# Mutating a nanobody against an EF hand family protein from Histomonas meleagridis

Target sequence: MGNSESNSNSESVLDGNINPEYLKKLHEQGIKFTSQEIIHLVNKYRELAGTEDLGGDGRIDEEEFITKMKIPNEKIGKIMYKMLDSDGNGTLDFNEFITGLNNFLPEAPIEEKAHLCFRAYDSDGSGTISKEEIRSMVEISLENNQLMSMDDEHLDKLIADVFEEYDKDGTGELTEDEFLELMKKAPNVLDIFEIDVAALISES

Starting nanobody, numbered sequentially along the chain: EVQLVESGGGVVQPGGSLRLSCVASRIDFVIFDMAWYRQTPGNQRDWLATISLVDRTKYADSVKGRFTVSRDNAKNTVYLQMNSLRPEDTALYYCRDDIFSYWGQGTLVTVSS

Predicted starting complex, target first:
């Protein structure tokens, strides 16, 4: 599918005509994808948005994101979608899509991943994450990594240890700063939100 | 399943120091509570130290003040710093995953005078 109606060349991906100035702009924004990967992600976005990009008004809703990105755990997919949907309007435009996928790369800064994750879990805007939300995050991470599930006794001890160490106010909830400190201690916890970009852009 | 590999054992004089490492592999998530044990011939394994995910530690009285357990969660690695070693510290040292009950094969420490 071309970026316009006029491509007769077999070499034109997105008609091979992604605006070079736009690619430069993305890289200036800190996007880590290569130019070739960006071209493939534009094509994937058009597919997901269901419009074939005929005017730039396509958007990805949550269900399309989870289904078409082949996210195996729906709970993880919903959280990832919230992390991407920066304006909270329930749809993703391309800028949100590409910028958000950049945050799911292994080299993305831990501070940004933790901020987005915190915001996604803090659904009521209280400025805190509860013990139950942290417990849910651990359970989902174990399930996603195909490890044996942790029994309730070990989970209870883990959560108690975490809150005794990081809940400085004793409120039973973590502030964003406390959550960031926890994520810095266990940075691999956020790996459940990584996307295999190579698999995403392959035509298998 | 988790695979644990200890290293850093060796021969040392009394009063010396060694640092043991335990690397966990075949895990896609952070290691949780980890422990160090040691075993002398003809005896059962003795618990030495435990470290939680968030660096909370406990020590057996026999090693408290001399041994320090620590961890680097990004590397799924746990360490045992052993100072002021004594001949009775000679043993095969194991790390253990307290959540899933996996053991390493051990690393030998010999303190000879």
């Amino acid at each position: 599918m071309g970026n316009s109606e006029s491509n007769s060349n077999s070499e034109s991906v997105l008609d091979g005509n992604i605006n070079p100035e736009y690619l430069k702009k993305l890289h200036e924004q800190g996007i880590k994808f290569t130019s070739q990967e960006i071209i493939h992600l534009v094509n994937k976005y058009r597919e997901l948005a269901g419009t074939e990009d005929l005017g730039g008004d396509g958007r990805i809703d949550e269900e399309e994101f989870i289904t078409k990105m082949k996210i195996p755990n729906e709970k993880i997919g919903k959280i990832m979608y919230k992390m991407l949907d920066s304006d909270g309007n329930g749809t993703l435009d391309f800028n949100e899509f590409i910028t958000g996928l950049n945050n799911f790369l292994p080299e993305a800064p831990i501070e940004e991943k933790a901020h987005l994750c915190f915001r996604a879990y803090d659904s009521d805007g209280s400025g805190t994450i509860s013990k139950e939300e942290i417990r849910s995050m651990v359970e989902i991470s174990l399930e996603n990594n195909q490890l044996m599930s942790m029994d309730d006794e070990h989970l209870d001890k883990l959560i108690a240890d975490v809150f005794e160490e990081y809940d400085k106010d004793g409120t039973g909830e973590l502030t964003e700063d406390e959550f960031l400190e926890l994520m810095k201690k266990a940075p691999n916890v956020l790996d459940i939100f990584e996307i295999d970009v190579a698999a995403l852009i392959s035509e298998s | 399943e988790v695979q644990l590999v200890e290293s850093g054992g060796g021969v040392v004089q009394p009063g010396g120091s060694l640092r043991l490492s335990c690397v966990a592999s075949r895990i896609d998530f952070v290691i949780f509570d980890m422990a160090w044990y040691r075993q002398t011939p003809g005896n059962q394994r003795d618990w030495l130290a435990t470290i939680s995910l968030v660096d909370r530690t406990k020590y057996a009285d026999s090693v408290k003040g001399r041994f320090t357990v620590s961890r680097d969660n990004a590397k799924n690695t746990v360490y045992l710093q052993m100072n002021s070693l004594r001949p009775e510290d000679t043993a095969l040292y194991y790390c253990r995953d307290d959540i899933f009950s996996y053991w390493g094969q051990g690393t030998l420490v010999t303190v000879s005078s």

All structures and binding effects here are computed estimates that only experiments could confirm.

## Candidate 1: F29T, D55Q and I99W

Q: Should the F29T, D55Q, I99W variant be considered a downgrade from its parent, the starting nanobody?

A: Yes, a predicted downgrade. In the parent, Phe29 in CDR1 rests against the target's Leu142 and Asn145, Asp55 in CDR2 forms a salt bridge with target Lys185, and Ile99 in CDR3 touches target Met150 and His154. The mutations remove a ring, neutralize a charge and add bulk, respectively. Any could be responsible, and the variant has no reliable pose to help tell them apart. The parent stays.

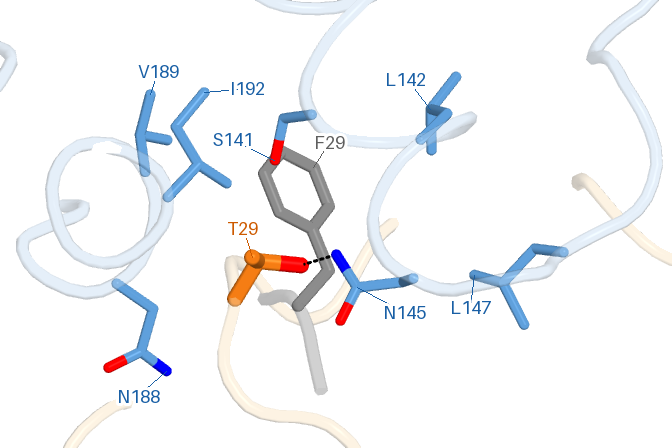
F29T near target Leu142 and Asn145, with the old side chain in gray, the new one in orange and target residues in blue. In every panel, a dashed line is a polar contact in that particular model; the text goes by what most predictions agree on, which may be fewer bonds.

## Candidate 2: I27V and F32V

Q: How do I27V and F32V alter the way the binder recognises the target?

A: Predicted recognition worsens. Both positions lie in CDR1, where Ile27 has no steady target contact and Phe32 meets the target's hydrophobic Leu142, Met150 and Leu158. Valine may cover that patch less well, but the variant cannot be placed with confidence, and the shorter side chain at 27 could also matter. Neither mutation is kept.

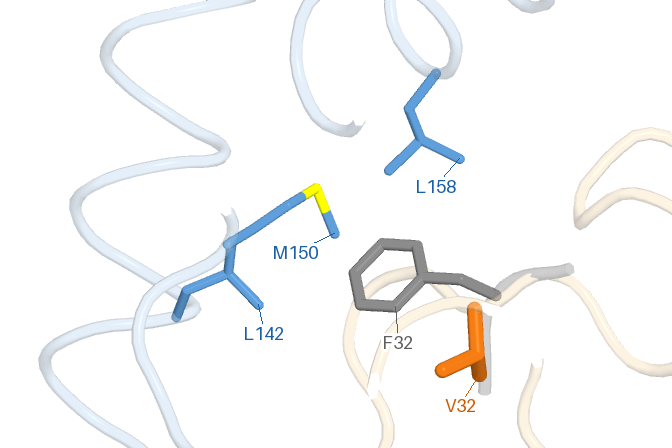
F32V beside target Leu142, Met150 and Leu158.

## Candidate 3: I27D

Q: Does I27D make this nanobody a better binder?

A: No, it is predicted to be a far worse one. Ile27 has no lasting target contact to lose and the variant yields no dependable pose, so contacts do not explain the result. One possibility is that a hydrophobic side chain here supports the shape of CDR1, which a charged aspartate would do poorly. Ile27 stays.

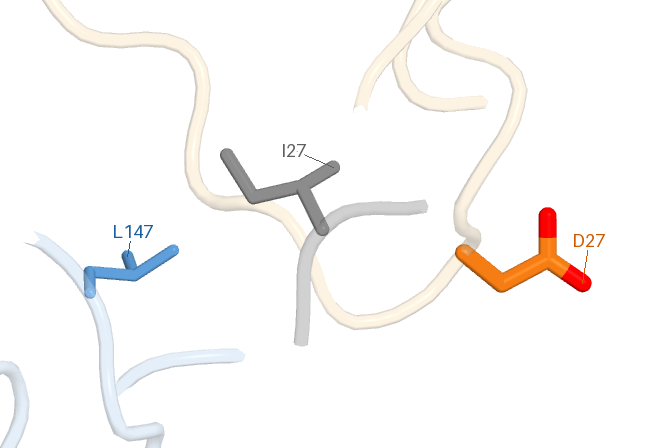
I27D near target Leu147, with the variant laid onto the parent's pose.

## Candidate 4: F32S, D55N and F100D

Q: True or false: compared with the parent, F32S, D55N and F100D together change binding very little.

A: False; predicted binding deteriorates sharply. Serine replaces the ring that meets the target's Leu142, Met150 and Leu158, and asparagine lacks the charge that pairs with target Lys185. In CDR3, aspartate puts a charge where Phe100 lies against target Met148. Losing two hydrophobic side chains and a salt bridge at once plausibly costs too much, though no credible pose emerges and the blame cannot be divided. The parent stands.

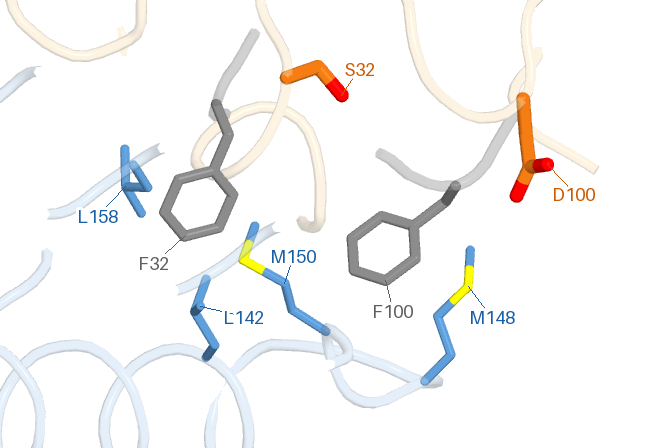
F32S and F100D with target Leu142, Met148, Met150 and Leu158.

## Candidate 5: F29M and F100Y

Q: Is the F29M, F100Y variant a gain or a loss for binding?

A: Seemingly a loss, according to the prediction. Methionine trades the flat ring against target Leu142 and Asn145 for a flexible chain, while tyrosine adds a hydroxyl to the ring beside target Met148. Both look conservative, yet the variant's position on the target is uncertain. Either spot may be sensitive to side-chain shape, and both mutations are dropped.

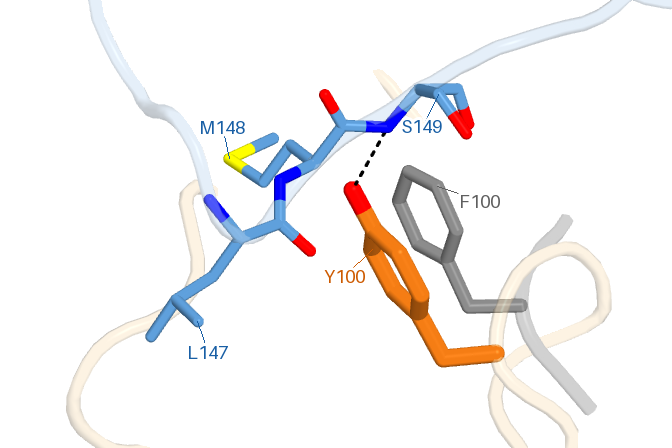
F100Y beside target Leu147, Met148 and Ser149.

## Candidate 6: F32Y and D33Q

Q: Is the F32Y, D33Q variant worth synthesizing if the goal is tighter binding?

A: No, it is predicted to bind worse. The parent's Asp33, in CDR1, forms a salt bridge with target Lys157 while sitting near the like-charged target Asp161. Glutamine would relieve that repulsion but give up the bridge, and Tyr32 would bring a polar group to a hydrophobic patch. Without a trustworthy pose, both remain possible explanations. The parent is unchanged.

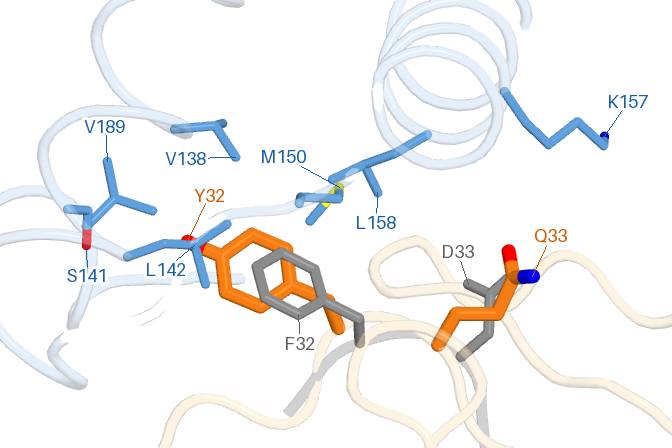
F32Y and D33Q among target residues including Leu142, Met150, Lys157 and Leu158.

## Candidate 7: I31F and I99V

Q: Should the I31F, I99V variant be considered a downgrade from the parent?

A: No, a predicted upgrade. Ile31 in CDR1 has no steady target contact, whereas Phe31 reaches the target's Val138, Ser141, Leu142, Leu158 and Val189. The smaller Val99 keeps the contacts with target Met150 and His154, and the binder's Asp98 gains a backbone hydrogen bond with His154.

Some packing is lost: binder Phe29 leaves target Asn145, Phe32 leaves Leu158, and Val54 leaves Val162. Covering a mostly hydrophobic surface with the new ring may outweigh this, but neither mutation is tested alone. Both enter the new parent.

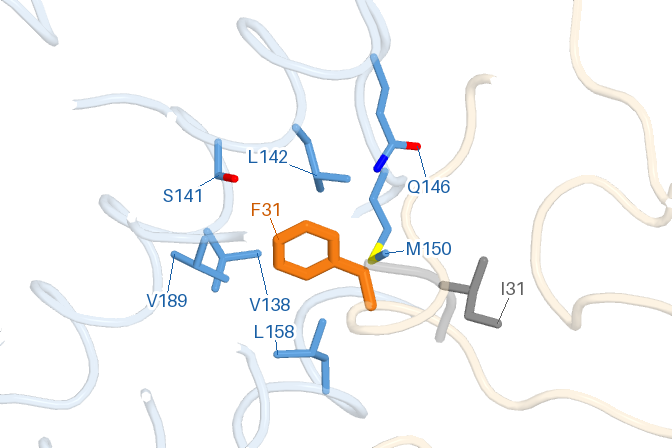
I31F among target Val138, Ser141, Leu142, Leu158 and Val189, with the old binder laid onto the new pose.

## Candidate 8: D28N, F31V and F32P

Q: How do D28N, F31V and F32P alter the way the binder recognises the target?

A: Predicted recognition improves, and the pose shifts. In CDR1, Asp28 has a backbone hydrogen bond with target Gln146, while its replacement Asn28 only grazes target Ser141, Asn145 and Asn188. Val31 gives up the broad packing of Phe31, and Pro32 loses the contact with target Met150. The bond between binder Asp98 and target His154 also goes.

The gains lie elsewhere. The binder's Phe100 now reaches target Leu142 and Met150, and its framework Asn76 hydrogen-bonds to target Asn188. A slimmer, stiffer CDR1 may let CDR3 take over the hydrophobic patch, so neither CDR1 ring appears indispensable. All three mutations carry forward as a set.

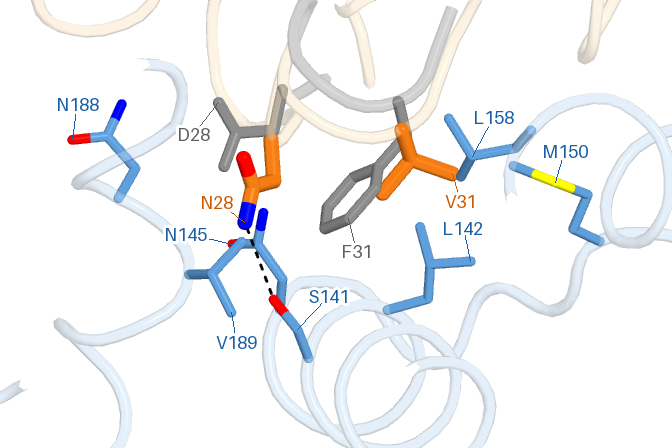
F31V and D28N near target Ser141, Leu142, Asn145, Leu158 and Asn188.

## Candidate 9: F100W

Q: Does F100W make this nanobody a better binder?

A: Yes, in the prediction it does. The parent's Phe100 lies against the target's Leu142 and its loop residues Met148, Ser149 and Met150. Trp100 still packs against the leucine and both methionines, and it hydrogen-bonds to the backbone of Ser149. Tryptophan probably suits this spot because it combines a broad hydrophobic face with a ring NH donor.

In CDR1, Asn28 also gains packing and a hydrogen bond with target Asn145, and Phe29 gains contact with target Leu142. This single mutation earns the credit and joins the parent.

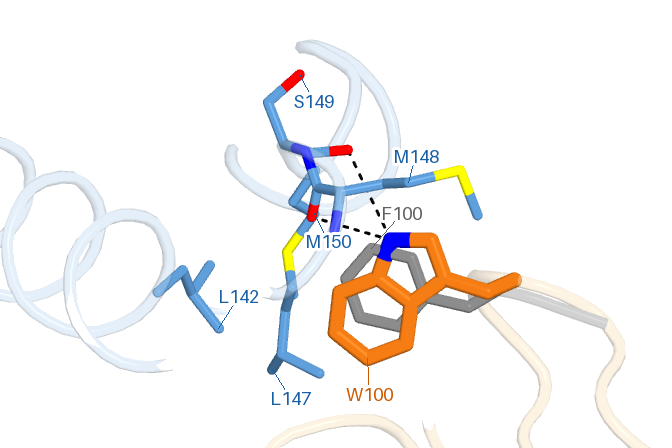
F100W beside target Leu142, Met148, Ser149 and Met150.

## Candidate 10: L53D

Q: True or false: compared with the parent, L53D changes binding very little.

A: False; predicted binding deteriorates severely. Leu53 in CDR2 sits against the target's Leu158. No convincing pose is found for the variant, but aspartate would place a negative charge against a hydrophobic side chain and near the target's acidic Asp161. That mismatch is the likely cost, and Leu53 is retained.

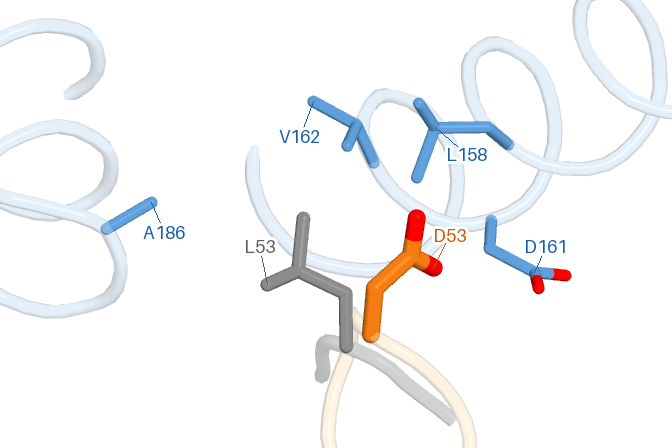
L53D near target Leu158, Asp161 and Val162, with the variant laid onto the parent's pose.

## Candidate 11: N28F, S52F and V54A

Q: Is the N28F, S52F, V54A variant a gain or a loss for binding?

A: Seemingly a large loss in predicted binding. The parent's Asn28 hydrogen-bonds to target Asn145 through a side chain that phenylalanine cannot mimic, and it has a backbone bond with target Asn188. In CDR2, Ser52 just brushes target Asp161, so a ring might crowd it, while alanine offers less surface than Val54 does to target Asp161 and Glu165. The variant has no well-defined pose, and the causes cannot be separated. None of the three is kept.

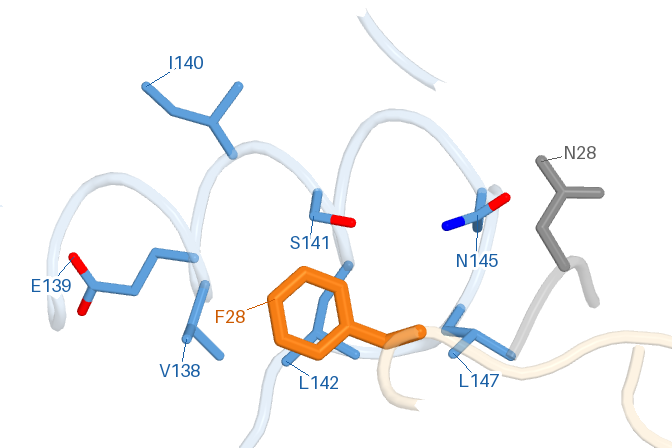
N28F near target Ser141, Leu142 and Asn145, with the variant laid onto the parent's pose.

## Candidate 12: D33E, L53F and K58N

Q: Is the D33E, L53F, K58N variant worth synthesizing if the goal is tighter binding?

A: Probably not; predicted binding looks about the same. Glu33 keeps the salt bridge with target Lys157 and adds packing against it, but remains near Asp161. Phe53 holds on to target Leu158 and extends to Val162, Leu182, Lys185 and Ala186. Position 58 in CDR2 has no steady target contact as either residue.

Elsewhere, binder Val30 gains contact with target Ala186, Asn28 swaps its hydrogen bond with target Asn145 for a backbone one, and framework Asn73 loses its backbone bond with target Asn188. Gains and losses may cancel, showing that more contacts need not improve the prediction. The parent stays.

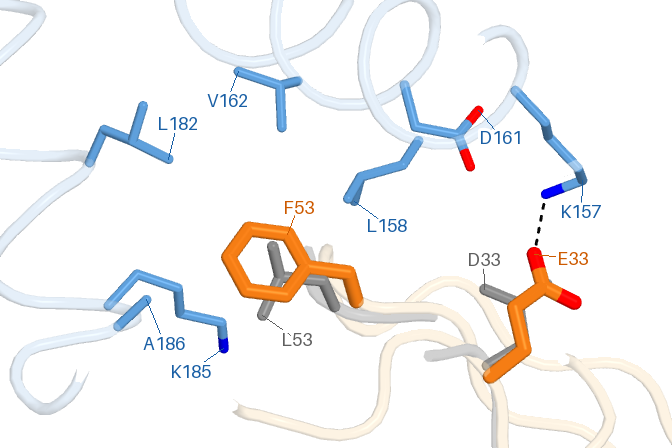
L53F and D33E among target residues including Lys157, Leu158, Val162, Leu182 and Lys185.

## Candidate 13: N28P, F29L and L53Q

Q: Should the N28P, F29L, L53Q variant be considered a downgrade from the parent?

A: Yes, a steep predicted downgrade. Proline lacks the side-chain amide that binds target Asn145, and it constrains the loop's backbone. Leucine replaces the ring resting on target Ser141, Leu142 and Asn188, and glutamine puts a polar group by target Leu158. Each could hurt, but the variant's placement is too uncertain to say which does. All three are discarded.

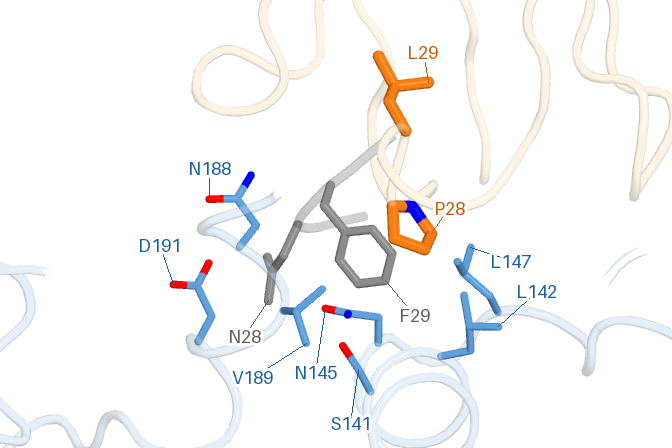
N28P and F29L near target Ser141, Leu142, Asn145 and Asn188, with the variant laid onto the parent's pose.

## Candidate 14: F29Y and S52M

Q: How do F29Y and S52M alter the way the binder recognises the target?

A: Predicted recognition worsens greatly. Tyrosine adds a hydroxyl where Phe29 meets target Ser141, Leu142 and Asn188, and methionine puts a long nonpolar chain where Ser52 skims target Asp161. Crowding at either spot is plausible, though no reliable pose confirms it. The parent is kept.

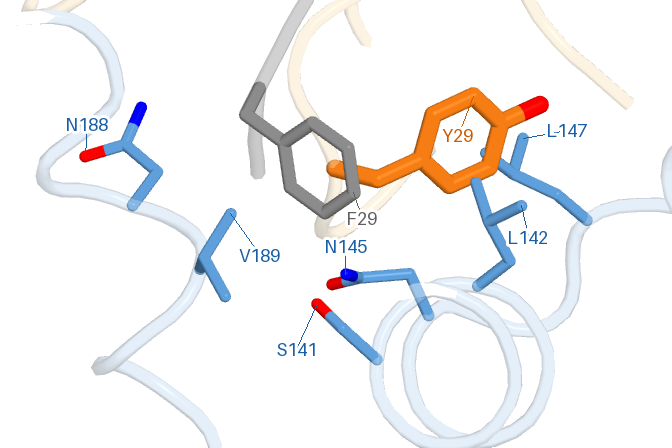
F29Y beside target Ser141, Leu142 and Asn188, with the variant laid onto the parent's pose.

## Candidate 15: V99D

Q: Does V99D make this nanobody a better binder?

A: No, it is predicted to be a worse one. Val99 touches the target's Met150 and His154, while Asp99 keeps only Met150. Binder Asn28 also loses its packing and hydrogen bond with target Asn145, and Asn73 loses its backbone bond with target Asn188, although Val30 gains contact with target Ala186. A charge probably suits the methionine poorly and may unsettle the wider interface. Val99 stays.

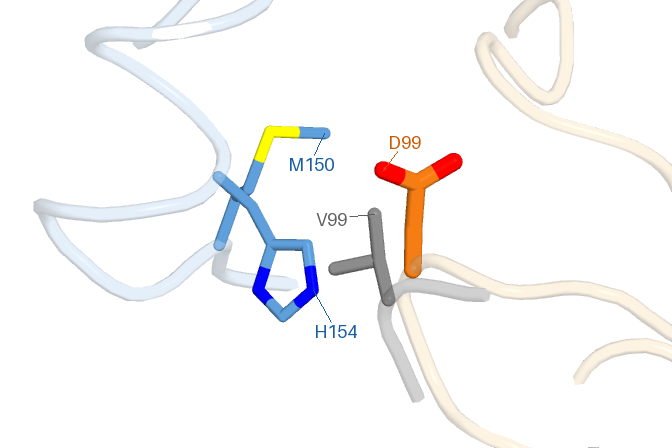
V99D beside target Met150 and His154.

## The resulting design

The best design is candidate 9, which differs from the start by D28N, I31V, F32P, I99V and F100W. It is predicted to bind far better than the starting nanobody, and its modelled interface is moderately confident.

Final sequence: EVQLVESGGGVVQPGGSLRLSCVASRINFVVPDMAWYRQTPGNQRDWLATISLVDRTKYADSVKGRFTVSRDNAKNTVYLQMNSLRPEDTALYYCRDDVWSYWGQGTLVTVSS

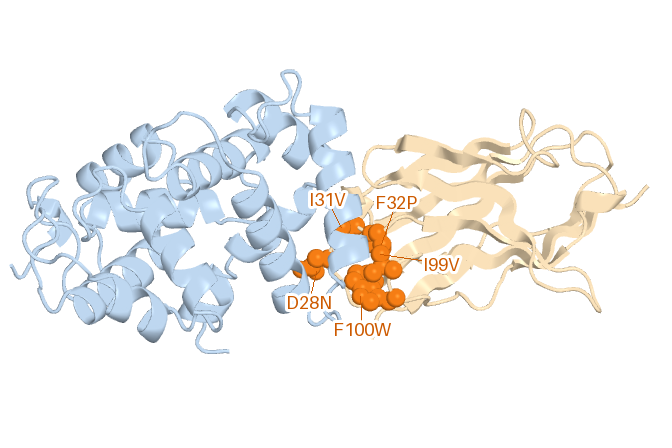
The whole final complex, with the target in pale blue, the binder in pale orange and the side chains that differ from the start as orange spheres.

## What this target wants from a binder

The predictions favor hydrophobic cover for the target's Leu142, Met148, Met150 and Leu158. The clearest preferences are tryptophan at binder position 100, which also bonds to the backbone of target Ser149, a compact nonpolar residue at 99, and a hydrophobic one at 53, where phenylalanine appears tolerated. Val31 also touches target Leu158 in the final model, and small residues at 31 and 32 accompany the favored pose. Phe29 seems worth keeping, since every variant replacing it fares worse, though always alongside other mutations.

Around this core, the modelled interface uses polar partners. Binder Asn28 bonds with target Asn145 and Asn188, framework Asn73 with Lys185 and Asn188, Asn76 with Asn188, and Asp98 with His154. Salt bridges join binder Asp33 to target Lys157, Asp55 to Lys185, and Arg56 to Glu164 and Glu165, while binder Val54 packs against Asp161 and Glu165.

The predictions most clearly disfavor aspartate at binder positions 27, 53 and 99, each tested alone. On weaker evidence from combined mutations, they also disfavor bulk at 52, phenylalanine or proline at 28, and removing the negative charge at 33 or 55.